Designing an antibody against a PIN domain protein

A glutamate on one helix of the target draws hydrogen bonds from three heavy-chain side chains at once. The target is a PIN domain-containing protein from Bacillales, and the binder is an antibody Fv. Every structure and effect described here is computed, not measured.

Target sequence: MAERKSGEMKQYTIDTNVLRYKANSKAEPSHKKAAKLFWKQVIQEIQDGEAIIGVPQEVIRELKFQSSTLSPKENEHISDLLEPCQEVLPDLANINIEHKIREMSAYVRSEFTTVVDERKMEYPAVADSRILHAAYYSDSVLVTSNIKEFLLYPLLFDDWNRLYDLLNKEYVNIPTELYQEIHKDPFFKSLLSDFHGLNQAIEDNEQPDT

Starting antibody: VH: EVQLQQSGPELVKPGASVKMSCKASGYTSPNENMHWVKQKPGQGLEWIGYINLAFGTTKYNEKFKGKATLTSDKSSSTAYMELSSLTSEDSAVYYCARAVNGIYWGQGTLVTVSA VL: DIVMTQSPATLSVTPGDRVSLSCRASQSIRKFLHWYRQKSHESPRLLIKYASQLESGIPSRFSGSGSGSDFTLSINSVEPEDVGVYYCQNLKKYPRTFGSGTKLEIK

This is the structural model for those sequences.
């Protein structure tokens, strides 16, 4: 497992709670403090030209749905936080890839005792699968408070520090022995190969007609 | 590729109101804030405020509260600015801009207030 | 409100000259400053983000420096197409105030 290169432009992909915990005056104080620290760090990285933030289309849909139930001040704060966010990560809406993500998660959850930092892998909902895919497609560090829903994410890469736990302020990595055990499994290899093939097909179809 | 198309020039009388538009097309950004900027003839740039095209939230420069009203139409990705109680001080070019660091500017709407 | 003060108001130069434009903020804005150029009868165009980051598609003869309250836009070798008015903008606080501008002319 290779370490992520220092000094390259880092892309962060954020979920809805990364915004909500910062903006919500009623958020649990430790959650709000964690979000505040993350935003301070990433804004400094953006200012220094070292990072960009992508927001999945699914997160934008969630924010739009929630906007009618949030206070005007909370909505304003979210609008302010989105100013430095440079990219909408496309909603690929690919049912085959969403199914593959959930299939891989279910297989790993069923066949391996995947407990990382006392959190057992969960089966992701459709919304979580879309967020995970957007992060993967953009080669991102995925930032979330819902680690167990995204424990498949680091298994999709051959480097580490891909999944960042907002609340505990640390990267979550699959222990090396467990990572190797899962990646040696013939059926997981087959699922991962299918996953890569499906993503390559999307990239081929999205070349511009110029 | 984001494009911002603004409505055409306006010639209006003192005391009247005017409503101008800015239509966004192309790729969207998570930053859906549409900013408005005033430029009087031969003068500099003055920030008016923004409206979030997704959520409808607004933020105003205090100087323009009561003068400018920002609204939007989500279905057409169009932002509107209404200027009320017009005086000669309101004669200017008004720009919309996407706040992806000011990367995309509309072509401007000239407002001339003349008796 | 943060007041942005630009100097000089007008700068007349010969093509090939190296020039520096100054922008001062009334309080620290760290690196939260953008530079724009506005050519006659055109909309402003972003040149420099966050004090020093060159925008894509802008020639490398443009550079920005500074942090806190004192900022400089430099043009290594002025070309005739660089004529226009240059503005700095505060990105630290609302309102997002602009400087008064520096007009760059060719002799």
């Amino acid at each position: 497992m290779a370490e992520r290169k220092s000094g390259e432009m880092k892309q962060y992909t954020i979920d809805t709670n990364v915004l909500r915990y910062k903006a919500n005056s009623k958020a649990e104080p430790s959650h709000k403090k964690a979000a505040k620290l993350f935003w301070k760090q990433v804004i400094q990285e953006i200012q220094d030209g070292e990072a960009i933030i992508g927001v999945p289309q699914e997160v934008i849909r969630e924010l739009k749905f929630q906007s009618s139930t949030l206070s005007p001040k909370e909505n304003e704060h979210i609008s302010d936080l989105l100013e430095p966010c440079q990219e909408v990560l496309p909603d690929l809406a690919n049912i085959n890839i969403e199914h593959k993500i959930r299939e891989m998660s279910a297989y790993v959850r069923s066949e391996f005792t995947t407990v990382v930092d006392e959190r057992k892998m969960e089966y992701p909902a459709v919304a979580d699968s879309r967020i995970l895919h957007a992060a993967y497609y953009s080669d991102s560090v995925l930032v979330t408070s819902n680690i167990k829903e995204f424990l498949l994410y680091p298994l999709l890469f051959d480097d580490w520090n891909r999944l960042y736990d907002l609340l505990n302020k640390e990267y979550v990595n699959i222990p090396t022995e467990l990572y190797q055990e899962i990646h040696k499994d013939p059926f997981f290899k087959s699922l991962l190969s299918d996953f890569h093939g499906l993503n390559q097909a999307i990239e081929d179809n999205e070349q511009p007609d110029t | 590729e984001v494009q911002l198309q603004q409505s055409g020039p306006e010639l209006v009388k003192p005391g009247a109101s005017v409503k101008m538009s800015c239509k966004a097309s192309g790729y969207t950004s998570p930053n859906e804030n549409m900013h408005w900027v005033k430029q009087k003839p031969g003068q500099g740039l003055e920030w008016i405020g923004y409206i979030n095209l997704a959520f409808g939230t607004t933020k105003y420069n205090e100087k323009f509260k009561g003068k400018a009203t920002l609204t939007s139409d989500k279905s057409s990705s169009t932002a509107y600015m209404e200027l009320s109680s017009l005086t000669s001080e309101d004669s200017a070019v008004y720009y919309c801009a996407r706040a992806v660091n000011g990367i995309y500017w509309g072509q401007g709407t000239l407002v001339t207030v003349s008796a | 409100d943060i007041v942005m003060t630009q100097s000089p108001a007008t700068l007349s130069v010969t093509p090939g000259d190296r020039v520096s434009l100054s922008c001062r903020a009334s309080q620290s804005i760290r690196k939260f400053l953008h530079w724009y150029r506005q050519k006659s009868h055109e909309s402003p165009r972003l040149l420099i983000k966050y004090a020093s980051q060159l925008e894509s598609g802008i020639p490398s003869r443009f550079s920005g420096s500074g942090s806190g309250s004192d900022f400089t836009l430099s043009i290594n070798s002025v070309e005739p197409e660089d004529v226009g008015v240059y503005y700095c903008q505060n990105l630290k606080k609302y309102p997002r105030t602009f400087g008064s501008g520096t007009k760059l002319e060719i002799k």

That glutamate is target E83, which shares its helix with E76, S79 and D80. The heavy chain covers most of this stretch, while the light chain also meets a second helix around target Q47. Antibody residues are marked heavy or light and numbered sequentially along each chain. Each candidate is made from the template, the best design so far.

Problem. Heavy S29, in CDR-H1, grazes target C85, Q86 and V88. Heavy Y50, in CDR-H2, rests on target S79 and hydrogen-bonds to D80. What does heavy S29->T + Y50->A do?

Solution. Predicted binding is sharply reduced, and the template stays. The antibody can no longer be placed reliably on the target. Losing the large ring is a plausible cause, though the two mutations are not separated.

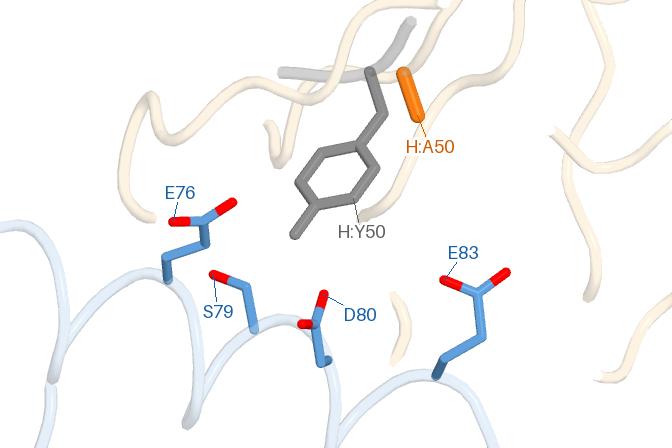
Heavy Y50->A beside target E76, S79, D80 and E83, with the old side chain gray, the new one orange and target residues blue. Dashes in these pictures mark polar contacts in a single prediction; some don't hold up in repeat predictions, and the text doesn't count them.

Problem. Light Q53, in CDR-L2, hydrogen-bonds to the backbone of target I46 and Q47, and heavy Y50 meets target S79 and D80. How does heavy Y50->M + light Q53->N fare?

Solution. This candidate comes out far behind in the prediction and is dropped, with no dependable pose to inspect. Flexible methionine may substitute poorly for a flat ring, or the shorter asparagine may miss the target backbone.

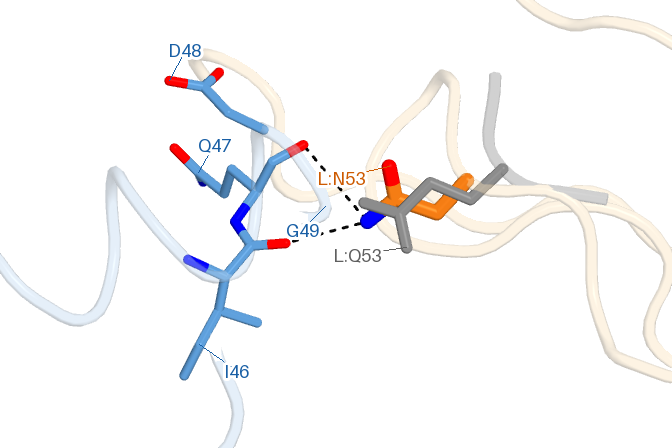
Light Q53->N near target I46, Q47, D48 and G49.

Problem. Light Y50, in CDR-L2, lies against target I46 and Q47. Light Y94, in CDR-L3, touches and hydrogen-bonds to target D80. What follows from light Y50->R + Y94->P?

Solution. The pair is predicted to be severely damaging and is discarded. The binding arrangement becomes uncertain. Two aromatic surfaces vanish, a charge arrives, and proline may reshape its loop, so no single cause can be assigned.

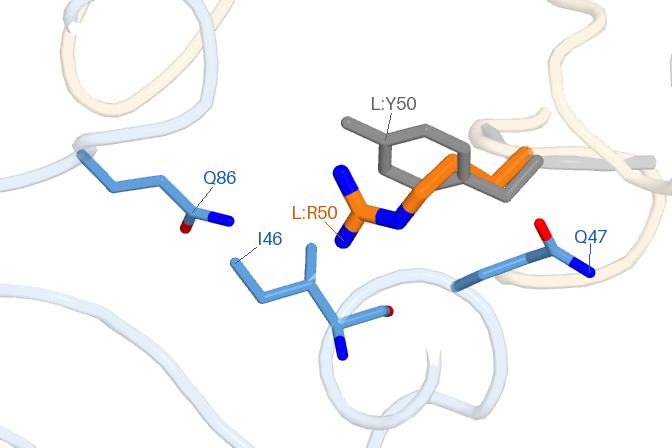
Light Y50->R, laid onto the template's pose, with target I46, Q47 and Q86.

Problem. Light Y94->F removes only the hydroxyl that bonds to target D80. How does the prediction respond?

Solution. Predicted binding is essentially unchanged, and the template is kept. Phenylalanine still leans on target D80, although heavy N33 packs less closely with target E83. The hydroxyl appears dispensable.

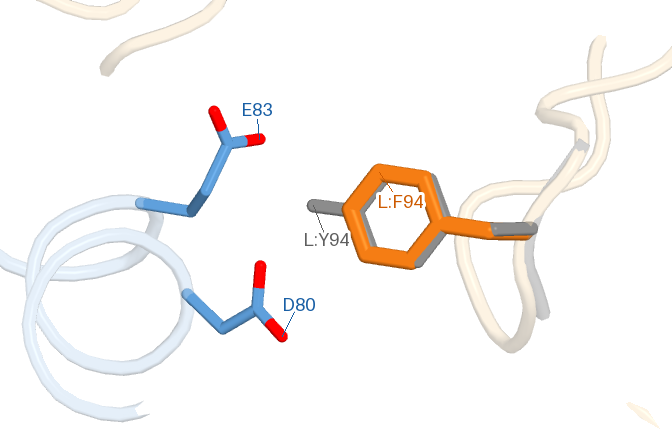
Light Y94->F next to target D80 and E83.

Problem. In CDR-H2, heavy A54 touches target K64, and heavy F55 spreads across target L63, K64, S67, I78 and L82. What is the effect of heavy A54->L + F55->L?

Solution. Predicted affinity increases, and this candidate becomes the template. Heavy L54 reaches target I60 as well as K64, while heavy L55 retains only target I78. Two leucines may fit this largely hydrophobic patch between helices better than a methyl group and a bulky ring, but neither can be credited alone.

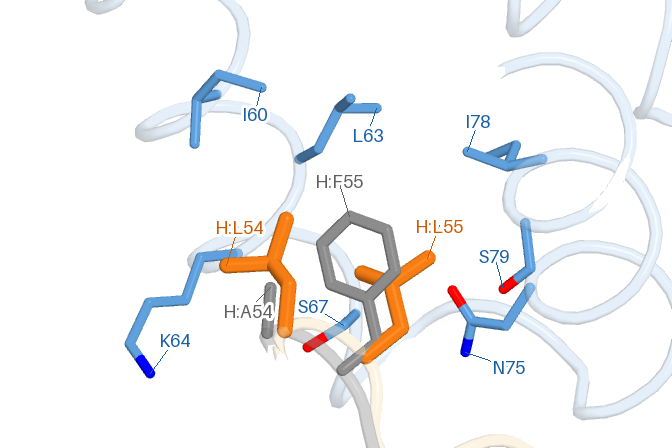
Heavy A54->L + F55->L among target I60, L63, K64, S67 and I78.

Problem. Light F32, in CDR-L1, sits against target I43 and Q47. What happens with light F32->I?

Solution. The mutation is predicted to be tolerated, without a gain, and is not carried forward. Isoleucine touches only target Q47, and light K31 loses its own packing there. The ring's extra reach seems to matter little.

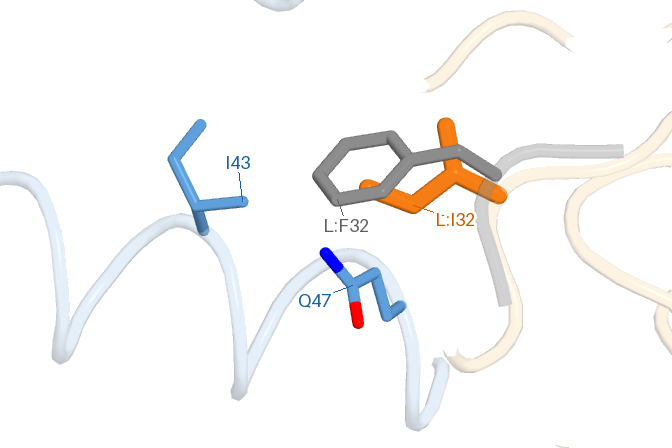
Light F32->I facing target I43 and Q47.

Problem. In CDR-H1, heavy P30 nestles against target V55 and C85 through V88. Heavy N33 hydrogen-bonds to target E83 and the backbone of S79. Where does heavy P30->S + N33->G land?

Solution. It is a far poorer predicted binder, so the template stands. No trustworthy complex emerges. The pair removes a nonpolar ring and a hydrogen-bonding amide, and probably loosens the loop too.

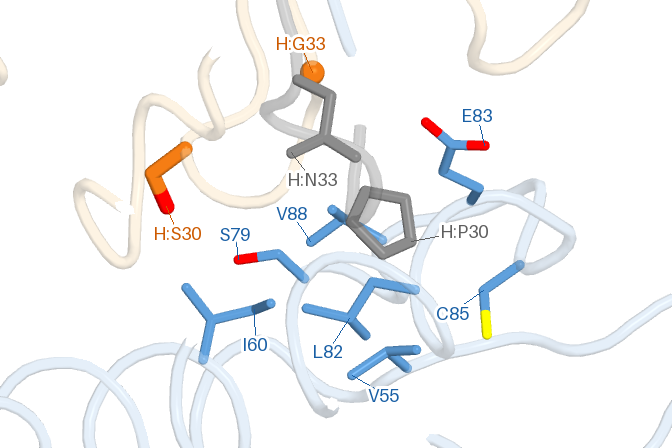
Heavy P30->S + N33->G, laid onto the template's pose, with target V55, S79, E83, C85 and V88.

Problem. Heavy N33->R puts a positive charge in place of the amide that bonds to target S79 and E83. What is the result?

Solution. Predicted affinity decreases steeply, and asparagine stays. The pose is too uncertain to read. Although arginine can pair with acids, it is probably too long for a spot where a short amide reaches the target backbone.

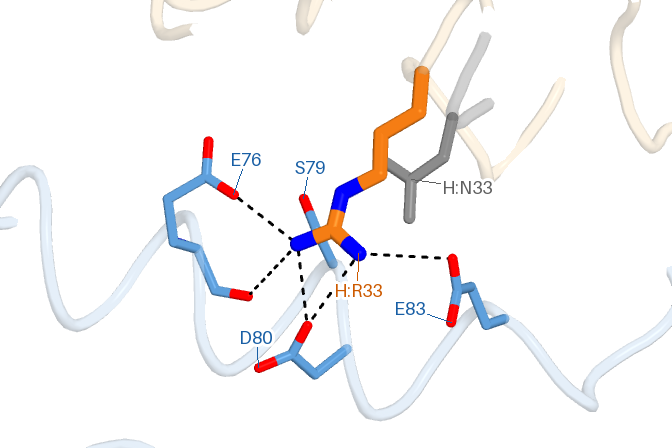
Heavy N33->R by target E76, S79, D80 and E83.

Problem. In the current template, light K31 of CDR-L1 touches target Q47 and forms a salt bridge with D48, while light Y94 hydrogen-bonds to target D80 and E83. What about light K31->N + Y94->W?

Solution. The candidate comes out level in the prediction and is set aside. Light N31 keeps target Q47 without the salt bridge, and light W94 covers target D80 and E83 without hydrogen bonds. Light R96 loses its salt bridge to target E83, while heavy L55 gains target L63. Added packing may offset the polar losses.

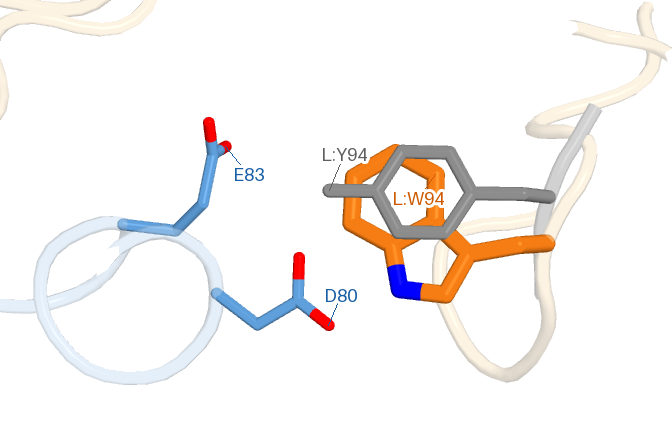
Light Y94->W alongside target D80 and E83.

Problem. Heavy T28, in CDR-H1, only brushes target V88, and heavy V100, in CDR-H3, makes no lasting target contact. How does heavy T28->S + V100->G compare?

Solution. The pair is predicted to be advantageous and enters the template. Heavy S28 skims target Q86 and V88, heavy G100 has no steady partner, and heavy H35 loses its hydrogen bond to target E83. These contacts do not explain the gain.

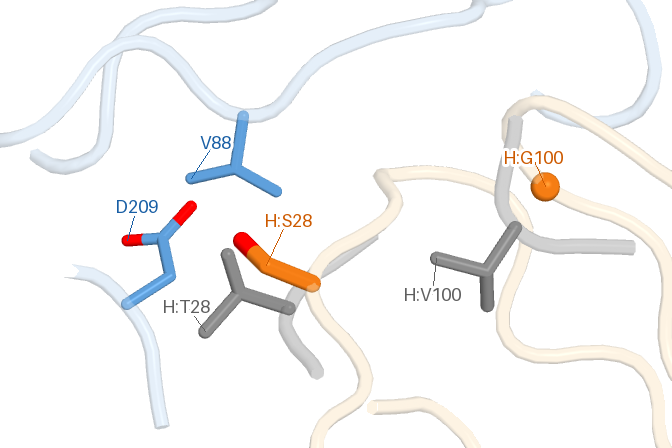
Heavy T28->S + V100->G with target V88 and D209.

Problem. Heavy Y50 still rests on target S79 and bonds to D80. What does heavy Y50->W bring?

Solution. Predicted binding is improved, giving a new template. Tryptophan gives up that bond but spans target E76 and S79. Nearby, light Y94 shifts its hydrogen bond from target E83 to D80, and heavy L55 picks up target L63. Heavy K59 loses its salt bridge to target D80, and heavy T57 leaves target E76. A broad aromatic face probably suits this helix, which would also fit the results for the alanine and methionine candidates.

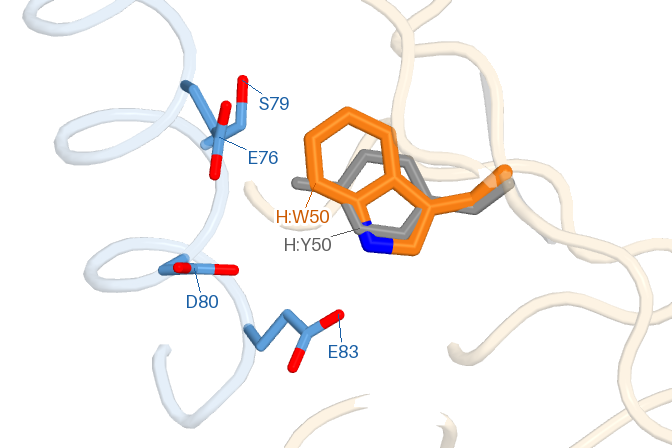
Heavy Y50->W over target E76, S79, D80 and E83.

Problem. Heavy T57, in CDR-H2, now touches only target N75. What comes of removing a methyl group with heavy T57->S?

Solution. The candidate comes out ahead in the prediction and takes over as template. Serine contacts target N75 and E76 and hydrogen-bonds to S79, and heavy H35 regains its bond to target E83. The smaller side chain may position its hydroxyl more easily near the tryptophan.

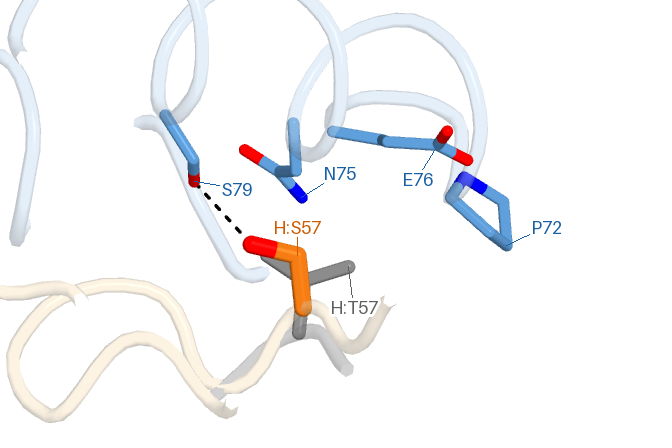
Heavy T57->S near target P72, N75, E76 and S79.

Problem. Heavy N101, in CDR-H3, has no persistent contact with the target. What does heavy N101->V do?

Solution. Predicted affinity holds about steady, and the template is retained. Valine also finds no lasting partner, which probably explains the indifference.

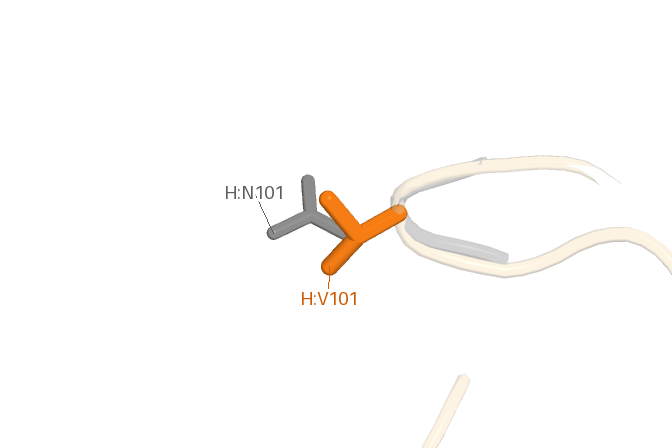
Heavy N101->V, with no target residue near enough to draw.

Problem. Heavy N31, in CDR-H1, touches target E83 and hydrogen-bonds to its backbone. How does heavy N31->F turn out?

Solution. It is a comparable predicted binder and is not adopted. Phenylalanine settles against target V55, I60, L82 and C85 through E87, and heavy Y27 gains target E87 and L89. However, heavy P30 loses target V55, C85 and Q86. The ring seems largely to take over surface that proline already covers.

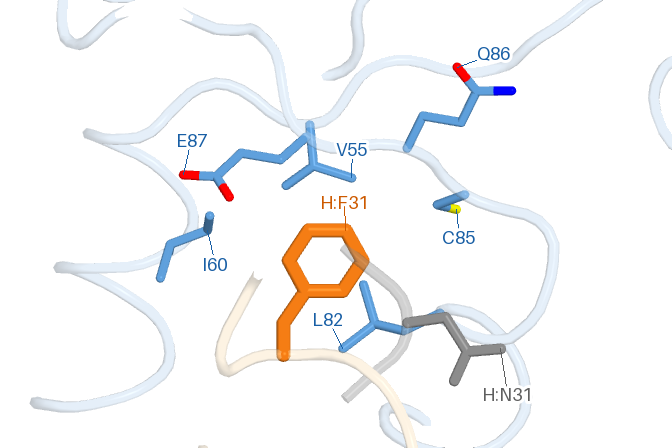
Heavy N31->F, with the template laid onto the new pose, amid target V55, I60, L82, C85, Q86 and E87.

The best design carries heavy T28->S + Y50->W + A54->L + F55->L + T57->S + V100->G, with the light chain unchanged. It is a far better predicted binder than the start, and its interface is modelled with confidence.

Final antibody: VH: EVQLQQSGPELVKPGASVKMSCKASGYSSPNENMHWVKQKPGQGLEWIGWINLLLGSTKYNEKFKGKATLTSDKSSSTAYMELSSLTSEDSAVYYCARAGNGIYWGQGTLVTVSA VL: DIVMTQSPATLSVTPGDRVSLSCRASQSIRKFLHWYRQKSHESPRLLIKYASQLESGIPSRFSGSGSGSDFTLSINSVEPEDVGVYYCQNLKKYPRTFGSGTKLEIK

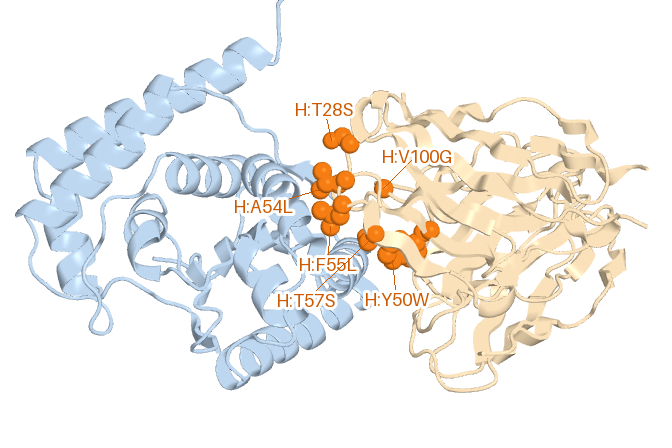
The final complex, with the target pale blue, the antibody pale orange and side chains that differ from the start as orange spheres.

Along the target's acidic helix from E76 to E83, the predictions favor a large aromatic at heavy 50, with tryptophan the best tried, among compact hydrogen-bonding residues: heavy N33, H35, N52 and S57. Heavy K59 and light R96 supply countercharges. The hydrophobic patch at target I60, L63 and I78 favors paired leucines at heavy 54 and 55, while heavy P30 covers target V55 and C85 through V88.

Around target I46 and Q47, the predictions support keeping light Y50 and Q53, though these, like heavy P30, are changed only alongside other mutations. Light 94 accepts tyrosine, phenylalanine or tryptophan, and light 31, light 32, heavy 31 and heavy 101 show some latitude. The clearest thing to avoid is arginine at heavy 33, despite the neighboring acids. Removing the ring at position 50 of either chain, or moving proline and glycine into or out of these contact positions, also looks risky.